# Fitting an antibody to a bacterial DUF2716 protein

The target is a bacterial protein containing a DUF2716 domain. Its site spans strands, loops and a helical edge, mixing acidic side chains with hydrophobic ones and exposed backbone.

Target sequence: MEIYNINLNIHYSAPQEIWDKLERLYREMPNWNHFVNGCPQWYGSDGKLIEVSIESSGLQFYAELPSEEWNEWITLFKKSATKLLGYEVGEPEDGFEFHYYN

Starting antibody Fv: VH: EVQLVQSGAEVKKPGASVKVSCKASGYTFRSYLIHWVRQAPGQGLEWIGGIFPNNGKTKYRQKFQGRVTMTADTSTSTVYMELSSLRSEDTAVYYCARLDFYSDSSYGREPEVVWGQGTLVTVSS VL: DVQVTQSPSSLSASVGDRVTITCRSSQSFRKSSSKDPLSWYLHKPGKAPQLLIYEASKRFSGVPDRFSGSGSGTDFTLTISSLQPEDFATYYCMQILQRIITFGQGTKVEIK

This is the structural model for those sequences.
Amino acid sequence: MEIYNINLNIHYSAPQEIWDKLERLYREMPNWNHFVNGCPQWYGSDGKLIEVSIESSGLQFYAELPSEEWNEWITLFKKSATKLLGYEVGEPEDGFEFHYYN
Amino acid sequence: EVQLVQSGAEVKKPGASVKVSCKASGYTFRSYLIHWVRQAPGQGLEWIGGIFPNNGKTKYRQKFQGRVTMTADTSTSTVYMELSSLRSEDTAVYYCARLDFYSDSSYGREPEVVWGQGTLVTVSS
Amino acid sequence: DVQVTQSPSSLSASVGDRVTITCRSSQSFRKSSSKDPLSWYLHKPGKAPQLLIYEASKRFSGVPDRFSGSGSGTDFTLTISSLQPEDFATYYCMQILQRIITFGQGTKVEIK
């Protein structure tokens, strides 16, 4: 069981249509649970949790999962979000740039 | 049963600090945010900030930034709120609370709303 | 930062009156949920706030039918259809979004 805390290059200024698309993706991701105060959560039992919040530093994921399970989950999310949003979704720390909307 | 039990009333002089505790029971402590809210005499409810005990991350209302510190001790299931450089206008009842509103249409889960009993902090010269 | 404004700040009413309180948010809440994250509380001195309404319009367990909520987006209303003696209190709307809480300034309902 490991703890993960990463940001993805999805900026809070994104218009509502982007958030609507992301909401659908959230519900399609494995082990969907619910929203808590507008933050999506997956798992929620057996010490396993993934929670997302919108931060100025990007879309922030907090997770408590075995490493293999997390790697599979976050890889699927990045791939699905890339397809959905039309740009490469990844961690800003790894050189992935934000897409800003005007 | 989910409960939040706070430390007792405090009397402080201007310029001092106060540290209020909030002991949680009846749930998985590290998995839920604890918020702090106060009410000064004749005033409305005012959110101070919150803490996620799992990773210790905090968010504070801007007016308290620099004067408030929230910490969590998972071994005792206790959250602390410390307010420094106290002034007379900090006289208030301070509450800790769990305020979790679920939104998933699949089974209509009711909110988890639990308030501590409140802690009166009086700041007087 | 989201601002939440209640109206009126206070009102005087008699038992049996219909009371309406409004709450306006400076921004719509809809980023990652289809539900309005607005709730209404009743607060009496010396007691913790009591949840009345959540998700703008849903009554919490044990809350009498005379309390109802409506609205969406930025404009919300709490209605007390027939005021009872125990309803004289201060009412707050509250928004929780992305771990931040914003209260309205409160509406004090006083006996006439």

All structures and binding effects here are computed, with nothing measured in a lab. The prefixes H: and L: mark the antibody's heavy and light chains, each numbered sequentially, while target residues have no prefix. Each round is compared with the parent, the best design so far.

## 1. H:Tyr102 to Trp

Enlarging this CDR-H3 aromatic is expected to hurt. The tyrosine rests against His34 and Val36, where tryptophan may be too bulky, though the variant cannot be placed reliably.

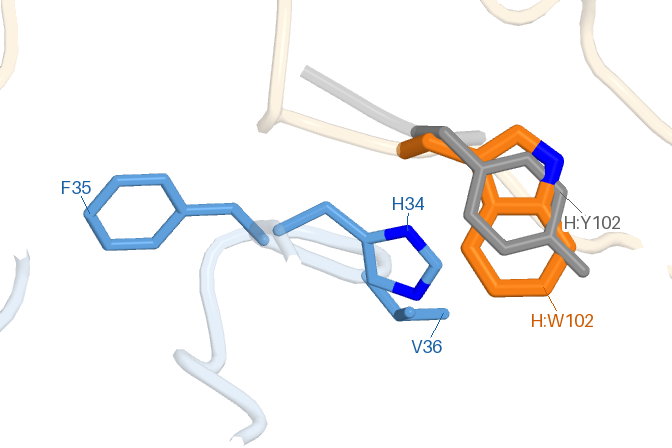
H:Tyr102 to Trp on the parent's pose, with the old side chain gray, the new one orange, and target residues His34, Phe35 and Val36 blue. The close-ups each come from a single predicted structure, whose polar contacts are dashed; the text goes by what most predictions agree on, which may be fewer bonds.

## 2. H:Asn54 to Leu and H:Ser103 to Phe

Together, these mutations are expected to hurt. In CDR-H2, H:Asn54 hydrogen-bonds to Tyr62, which leucine's side chain cannot do. In CDR-H3, H:Ser103 pairs backbones with Phe35, perhaps leaving little room for a ring. The new pose is uncertain, and either change could be responsible.

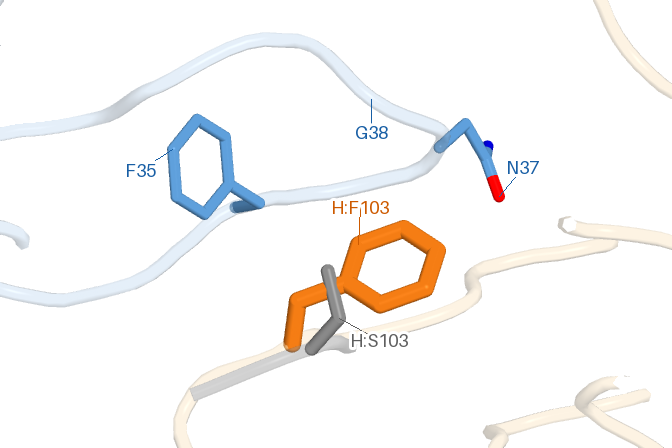
H:Ser103 to Phe on the parent's pose, near Phe35, Asn37 and Gly38.

## 3. L:Lys31 to Tyr and L:Leu97 to Phe

This pair is expected to help, and both enter the parent. In CDR-L1, tyrosine gives up lysine's hydrogen bond to the Tyr12 backbone but still lies against Trp19 and Ile54. In CDR-L3, phenylalanine settles on Gly38, which leucine only grazes. L:Ser32 and L:Ser33 also gain hydrogen bonds to Glu23. Rings plausibly cover this hydrophobic patch better, though the mutations' effects cannot be separated.

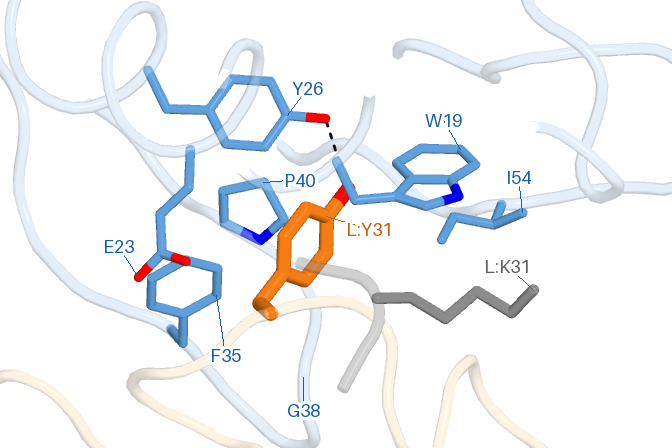
L:Lys31 to Tyr among Trp19, Tyr26, Phe35 and Ile54.

## 4. H:Asn54 to Arg

Little change is expected, so the parent stays. Asparagine's hydrogen bonds to Tyr62 and Glu64 give way to a Glu64 salt bridge and added packing against Leu49, while H:Phe52 loses contact with Tyr62. The gains and losses may cancel.

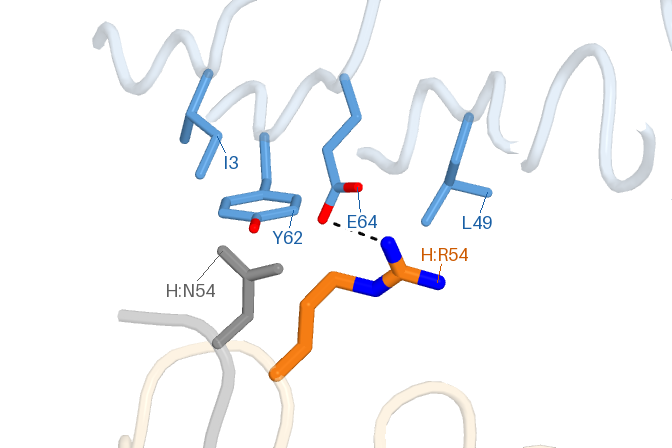
H:Asn54 to Arg beside Leu49, Tyr62 and Glu64.

## 5. L:Arg99 to Asn

This CDR-L3 mutation is expected to help greatly and is carried forward. Arginine's salt bridge with Glu51 disappears, and asparagine instead nestles against Asn37 and hydrogen-bonds to it. Elsewhere, H:Lys57 gains a salt bridge with Glu55, and H:Asp104 meets Trp32. A short, neutral amide seems to let the surfaces fit more closely.

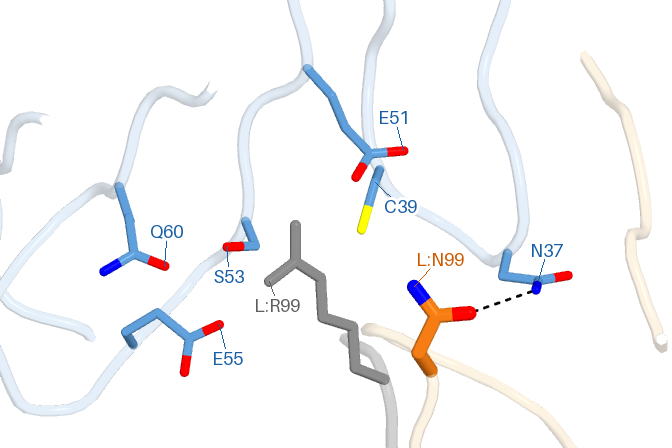
L:Arg99 to Asn near Asn37, Glu51 and Glu55.

## 6. L:Tyr31 to Trp and L:Asn99 to Asp

These changes are expected to hurt badly. In the parent, L:Tyr31 sits among Trp19, Tyr26, Phe35 and Ile54 and hydrogen-bonds to Tyr26, while L:Asn99 holds Asn37. Tryptophan might overfill that pocket, and aspartate might repel nearby Glu51, but no dependable pose emerges to check either idea.

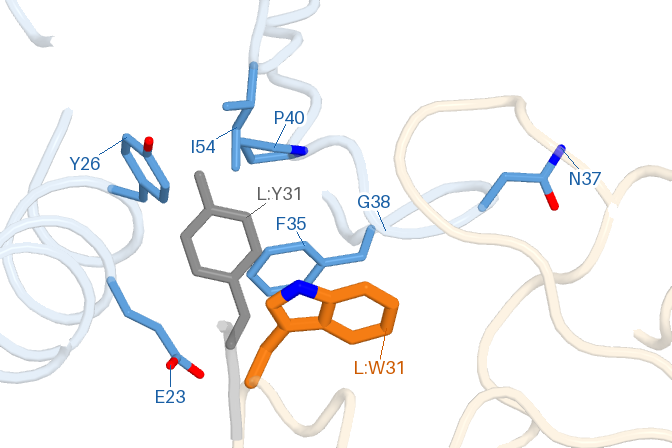
L:Tyr31 to Trp on the parent's pose, among Tyr26, Phe35 and Ile54.

## 7. L:Gln98 to Tyr

A ring at this CDR-L3 position is expected to hurt a great deal. Glutamine hydrogen-bonds to the backbone of Gly38 and Ile54. Tyrosine keeps the main-chain pairing with Asn37 but only leans on Gly38, Cys39 and Ile54, and the salt bridge from H:Lys59 to Glu55 is lost. Packing apparently cannot replace well-aimed hydrogen bonds here.

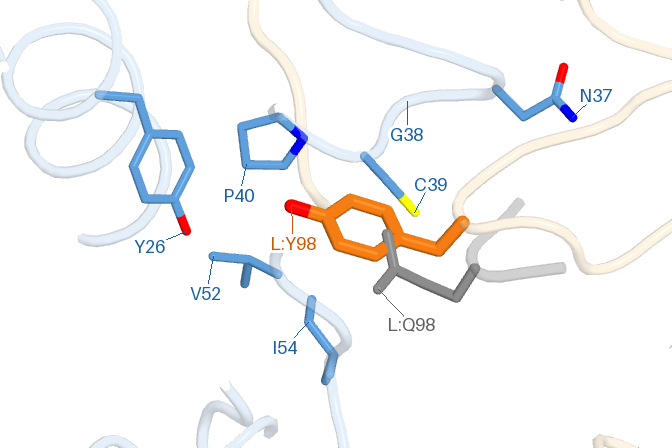
L:Gln98 to Tyr beside Asn37, Gly38, Cys39 and Ile54.

## 8. H:Arg30 to His and H:Tyr102 to Val

The combination is expected to hurt severely. H:Arg30, in CDR-H1, forms a salt bridge with Glu64 that the shorter, mostly neutral histidine would struggle to keep. Valine probably covers less of His34 and Val36 than tyrosine does. The variant's own contacts are too uncertain to read.

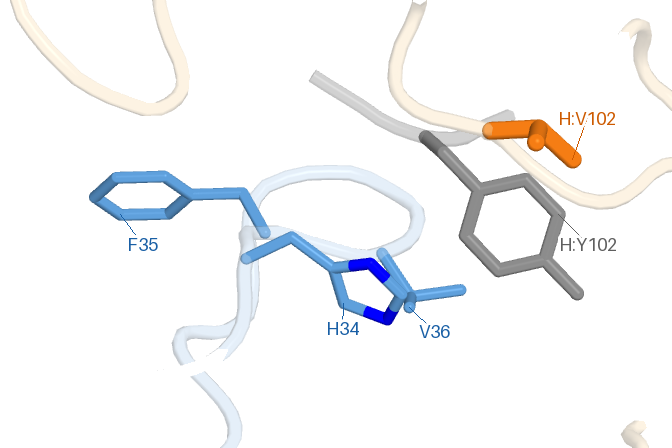
H:Tyr102 to Val on the parent's pose, beside His34, Phe35 and Val36.

## 9. L:Tyr31 to Asn and L:Phe97 to Leu

Removing both rings is expected to hurt greatly. Asparagine finds no lasting contact in place of tyrosine's pocket, and leucine merely brushes Asn37 where phenylalanine covers Gly38 and Ile54. The antibody also shifts, suggesting that the aromatic pair helps seat the light chain.

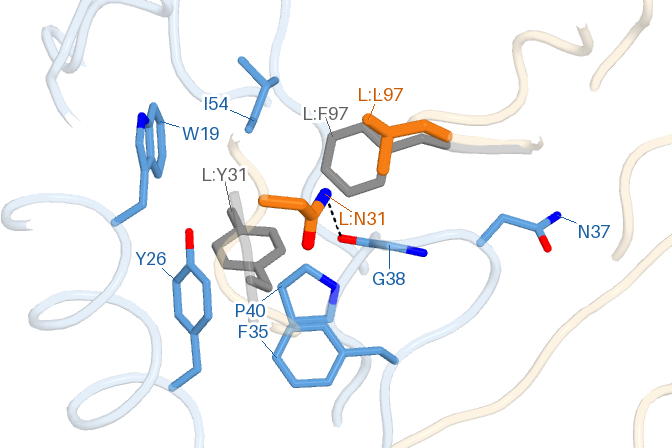
L:Tyr31 to Asn and L:Phe97 to Leu near Trp19, Phe35, Gly38 and Ile54.

## 10. L:Arg30 to Ile and L:Gln98 to Met

These hydrophobic replacements are expected to hurt. In CDR-L1, isoleucine keeps the Trp19 contact and reaches Ile54, but drops arginine's hydrogen bond to the Tyr12 backbone. Methionine touches Cys39, Ser53 and Ile54 without glutamine's side-chain hydrogen bonds. Both trade polar contacts for packing, a likely source of the cost.

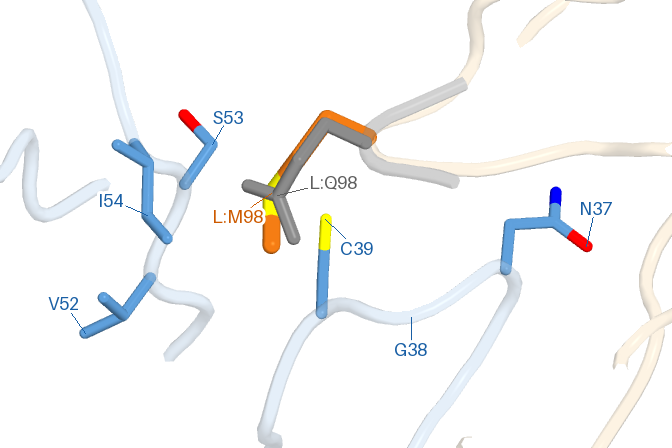
L:Gln98 to Met beside Cys39, Ser53 and Ile54.

## 11. H:Arg109 to Trp and L:Ser33 to Arg

This pairing is expected to hurt badly. H:Arg109, in CDR-H3, only skims His34, whereas L:Ser33, in CDR-L1, hydrogen-bonds to Glu23 and Arg27 and rests on Phe35. An arginine there could crowd the site and repel Arg27, but the pose is unresolved and the tryptophan may contribute.

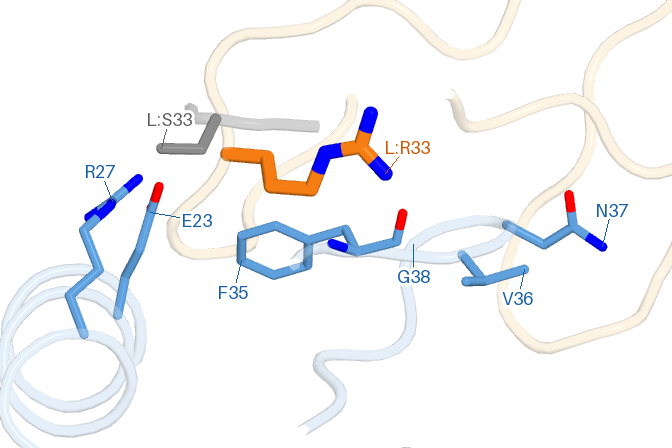
L:Ser33 to Arg on the parent's pose, near Glu23, Arg27 and Phe35.

## 12. H:Tyr107 to Ser and L:Arg30 to Val

Shrinking these residues is expected to hurt considerably. Neither tyrosine nor serine at this CDR-H3 position holds the target steadily. Valine loses arginine's contacts with Tyr12, Gln16 and Trp19, and neighboring L:Tyr31 comes off Phe35. That points toward the light-chain mutation without isolating it.

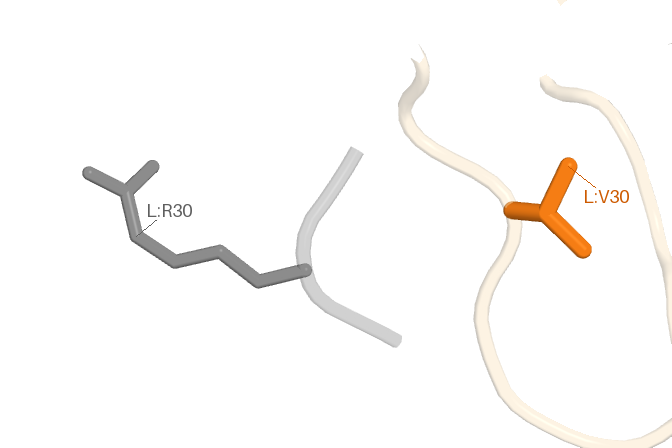
L:Arg30 to Val, with the parent overlaid on the variant's pose.

## 13. H:Asn54 to Arg and H:Tyr107 to Gly

Jointly, these mutations are expected to help, and the parent takes both. Arginine replaces asparagine's hydrogen bonds with a salt bridge to Glu51 while staying against Tyr62. Glycine, like the tyrosine, has no stable target contact, but nearby H:Ser105 gains a hydrogen bond to His34. On the other side, H:Phe52 and H:Asp100 lose packing, and H:Asp104 approaches the like-charged Glu23.

Why does this differ from round 4? Removing L:Arg99 may have freed Glu51 for a new partner, or glycine may let CDR-H3 relax.

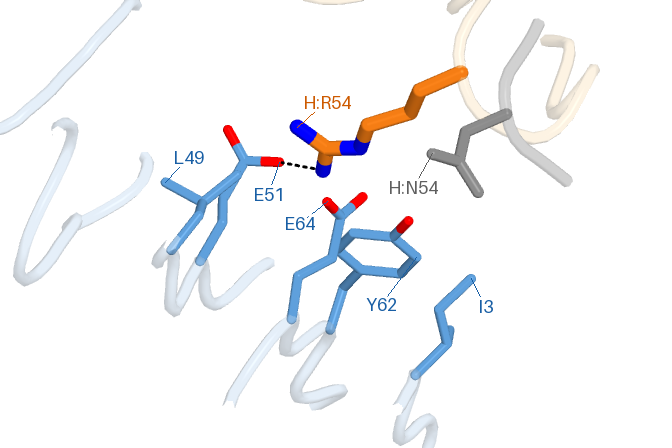
H:Asn54 to Arg beside Glu51, Tyr62 and Glu64.

## 14. H:Arg30 to Ile and H:Ser105 to Leu

Making both positions hydrophobic is expected to hurt. Isoleucine abandons the Glu64 salt bridge with nothing in return, and leucine swaps the His34 hydrogen bond for contact with Arg27. H:Asp104 is no longer close to Glu23, but that relief seems insufficient.

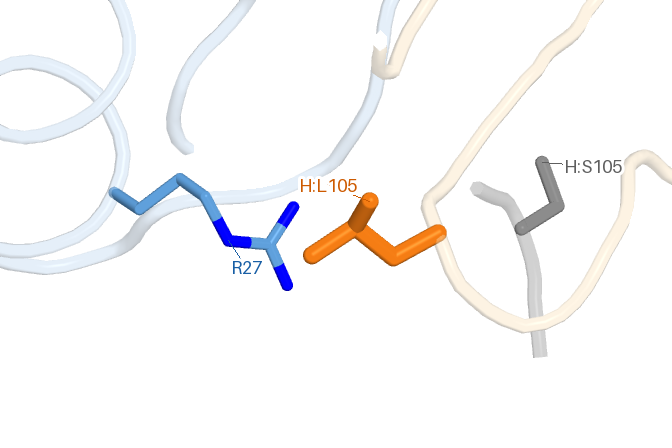
H:Ser105 to Leu near Arg27, with the parent overlaid on the variant's pose.

## 15. L:Gln98 to Tyr

In the updated parent, tyrosine is again expected to hurt greatly. Its packing now extends to Pro40 and Ser53, yet glutamine's hydrogen bonds to Gly38 and Ile54 are still missing. L:Tyr31 also leaves Phe35 and L:Phe97 leaves Ile54, suggesting that the ring displaces its neighbors.

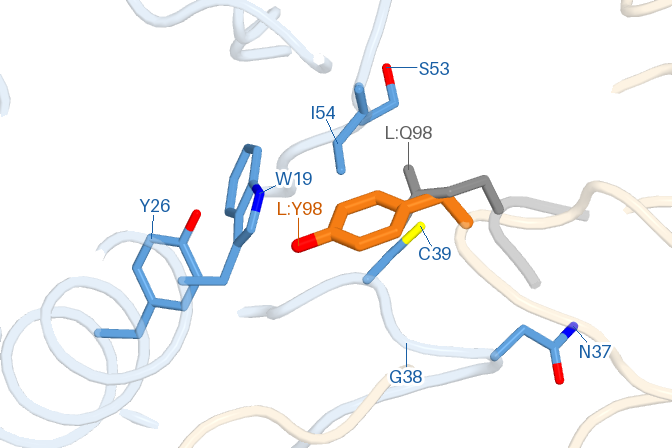
L:Gln98 to Tyr near Gly38, Cys39, Ser53 and Ile54.

## What this target wants

The best design comes from round 13 and is predicted to be far better than the start. It carries H:Asn54 to Arg, H:Tyr107 to Gly, L:Lys31 to Tyr, L:Leu97 to Phe and L:Arg99 to Asn.

Final sequence: VH: EVQLVQSGAEVKKPGASVKVSCKASGYTFRSYLIHWVRQAPGQGLEWIGGIFPRNGKTKYRQKFQGRVTMTADTSTSTVYMELSSLRSEDTAVYYCARLDFYSDSSGGREPEVVWGQGTLVTVSS VL: DVQVTQSPSSLSASVGDRVTITCRSSQSFRYSSSKDPLSWYLHKPGKAPQLLIYEASKRFSGVPDRFSGSGSGTDFTLTISSLQPEDFATYYCMQIFQNIITFGQGTKVEIK

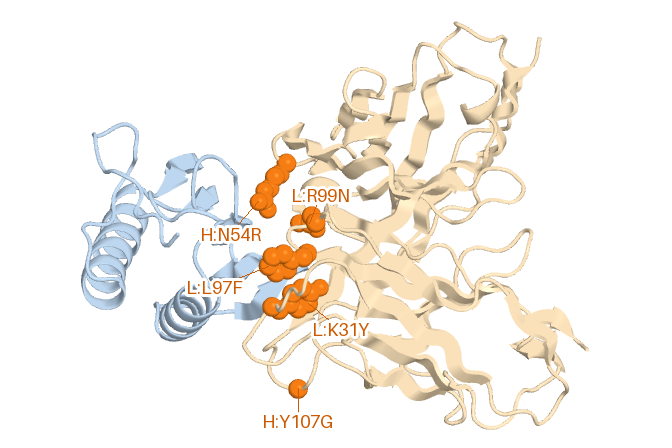
The final complex, with the target pale blue, the antibody pale orange and the mutated side chains as orange spheres.

The predictions favor a hydrogen-bonded core around the target's Phe35 to Gly38 stretch. H:Phe101, H:Ser103 and L:Gln98 pair with its backbone, and neutral amides suit L:Gln98 and L:Asn99. Around that core, they favor moderately sized aromatics: L:Tyr31 against Phe35 and Gly38, L:Phe97 against Gly38 and Ile54, and H:Tyr102 against His34 and Val36.

Along the acidic flank, the preferred design sets H:Arg30 against Glu64, H:Arg54 against Glu51, and H:Lys57 and H:Lys59 against Glu55. Charge needs the proper placement, since L:Asn99 fares far better than a salt-bridging arginine.

The clearest thing to avoid is tyrosine in place of L:Gln98, followed by tryptophan in place of H:Tyr102. With less certainty, the paired mutations also argue against stripping the light chain's rings, crowding L:Ser33, or trading the polar contacts of H:Arg30 and L:Arg30 for hydrophobic side chains.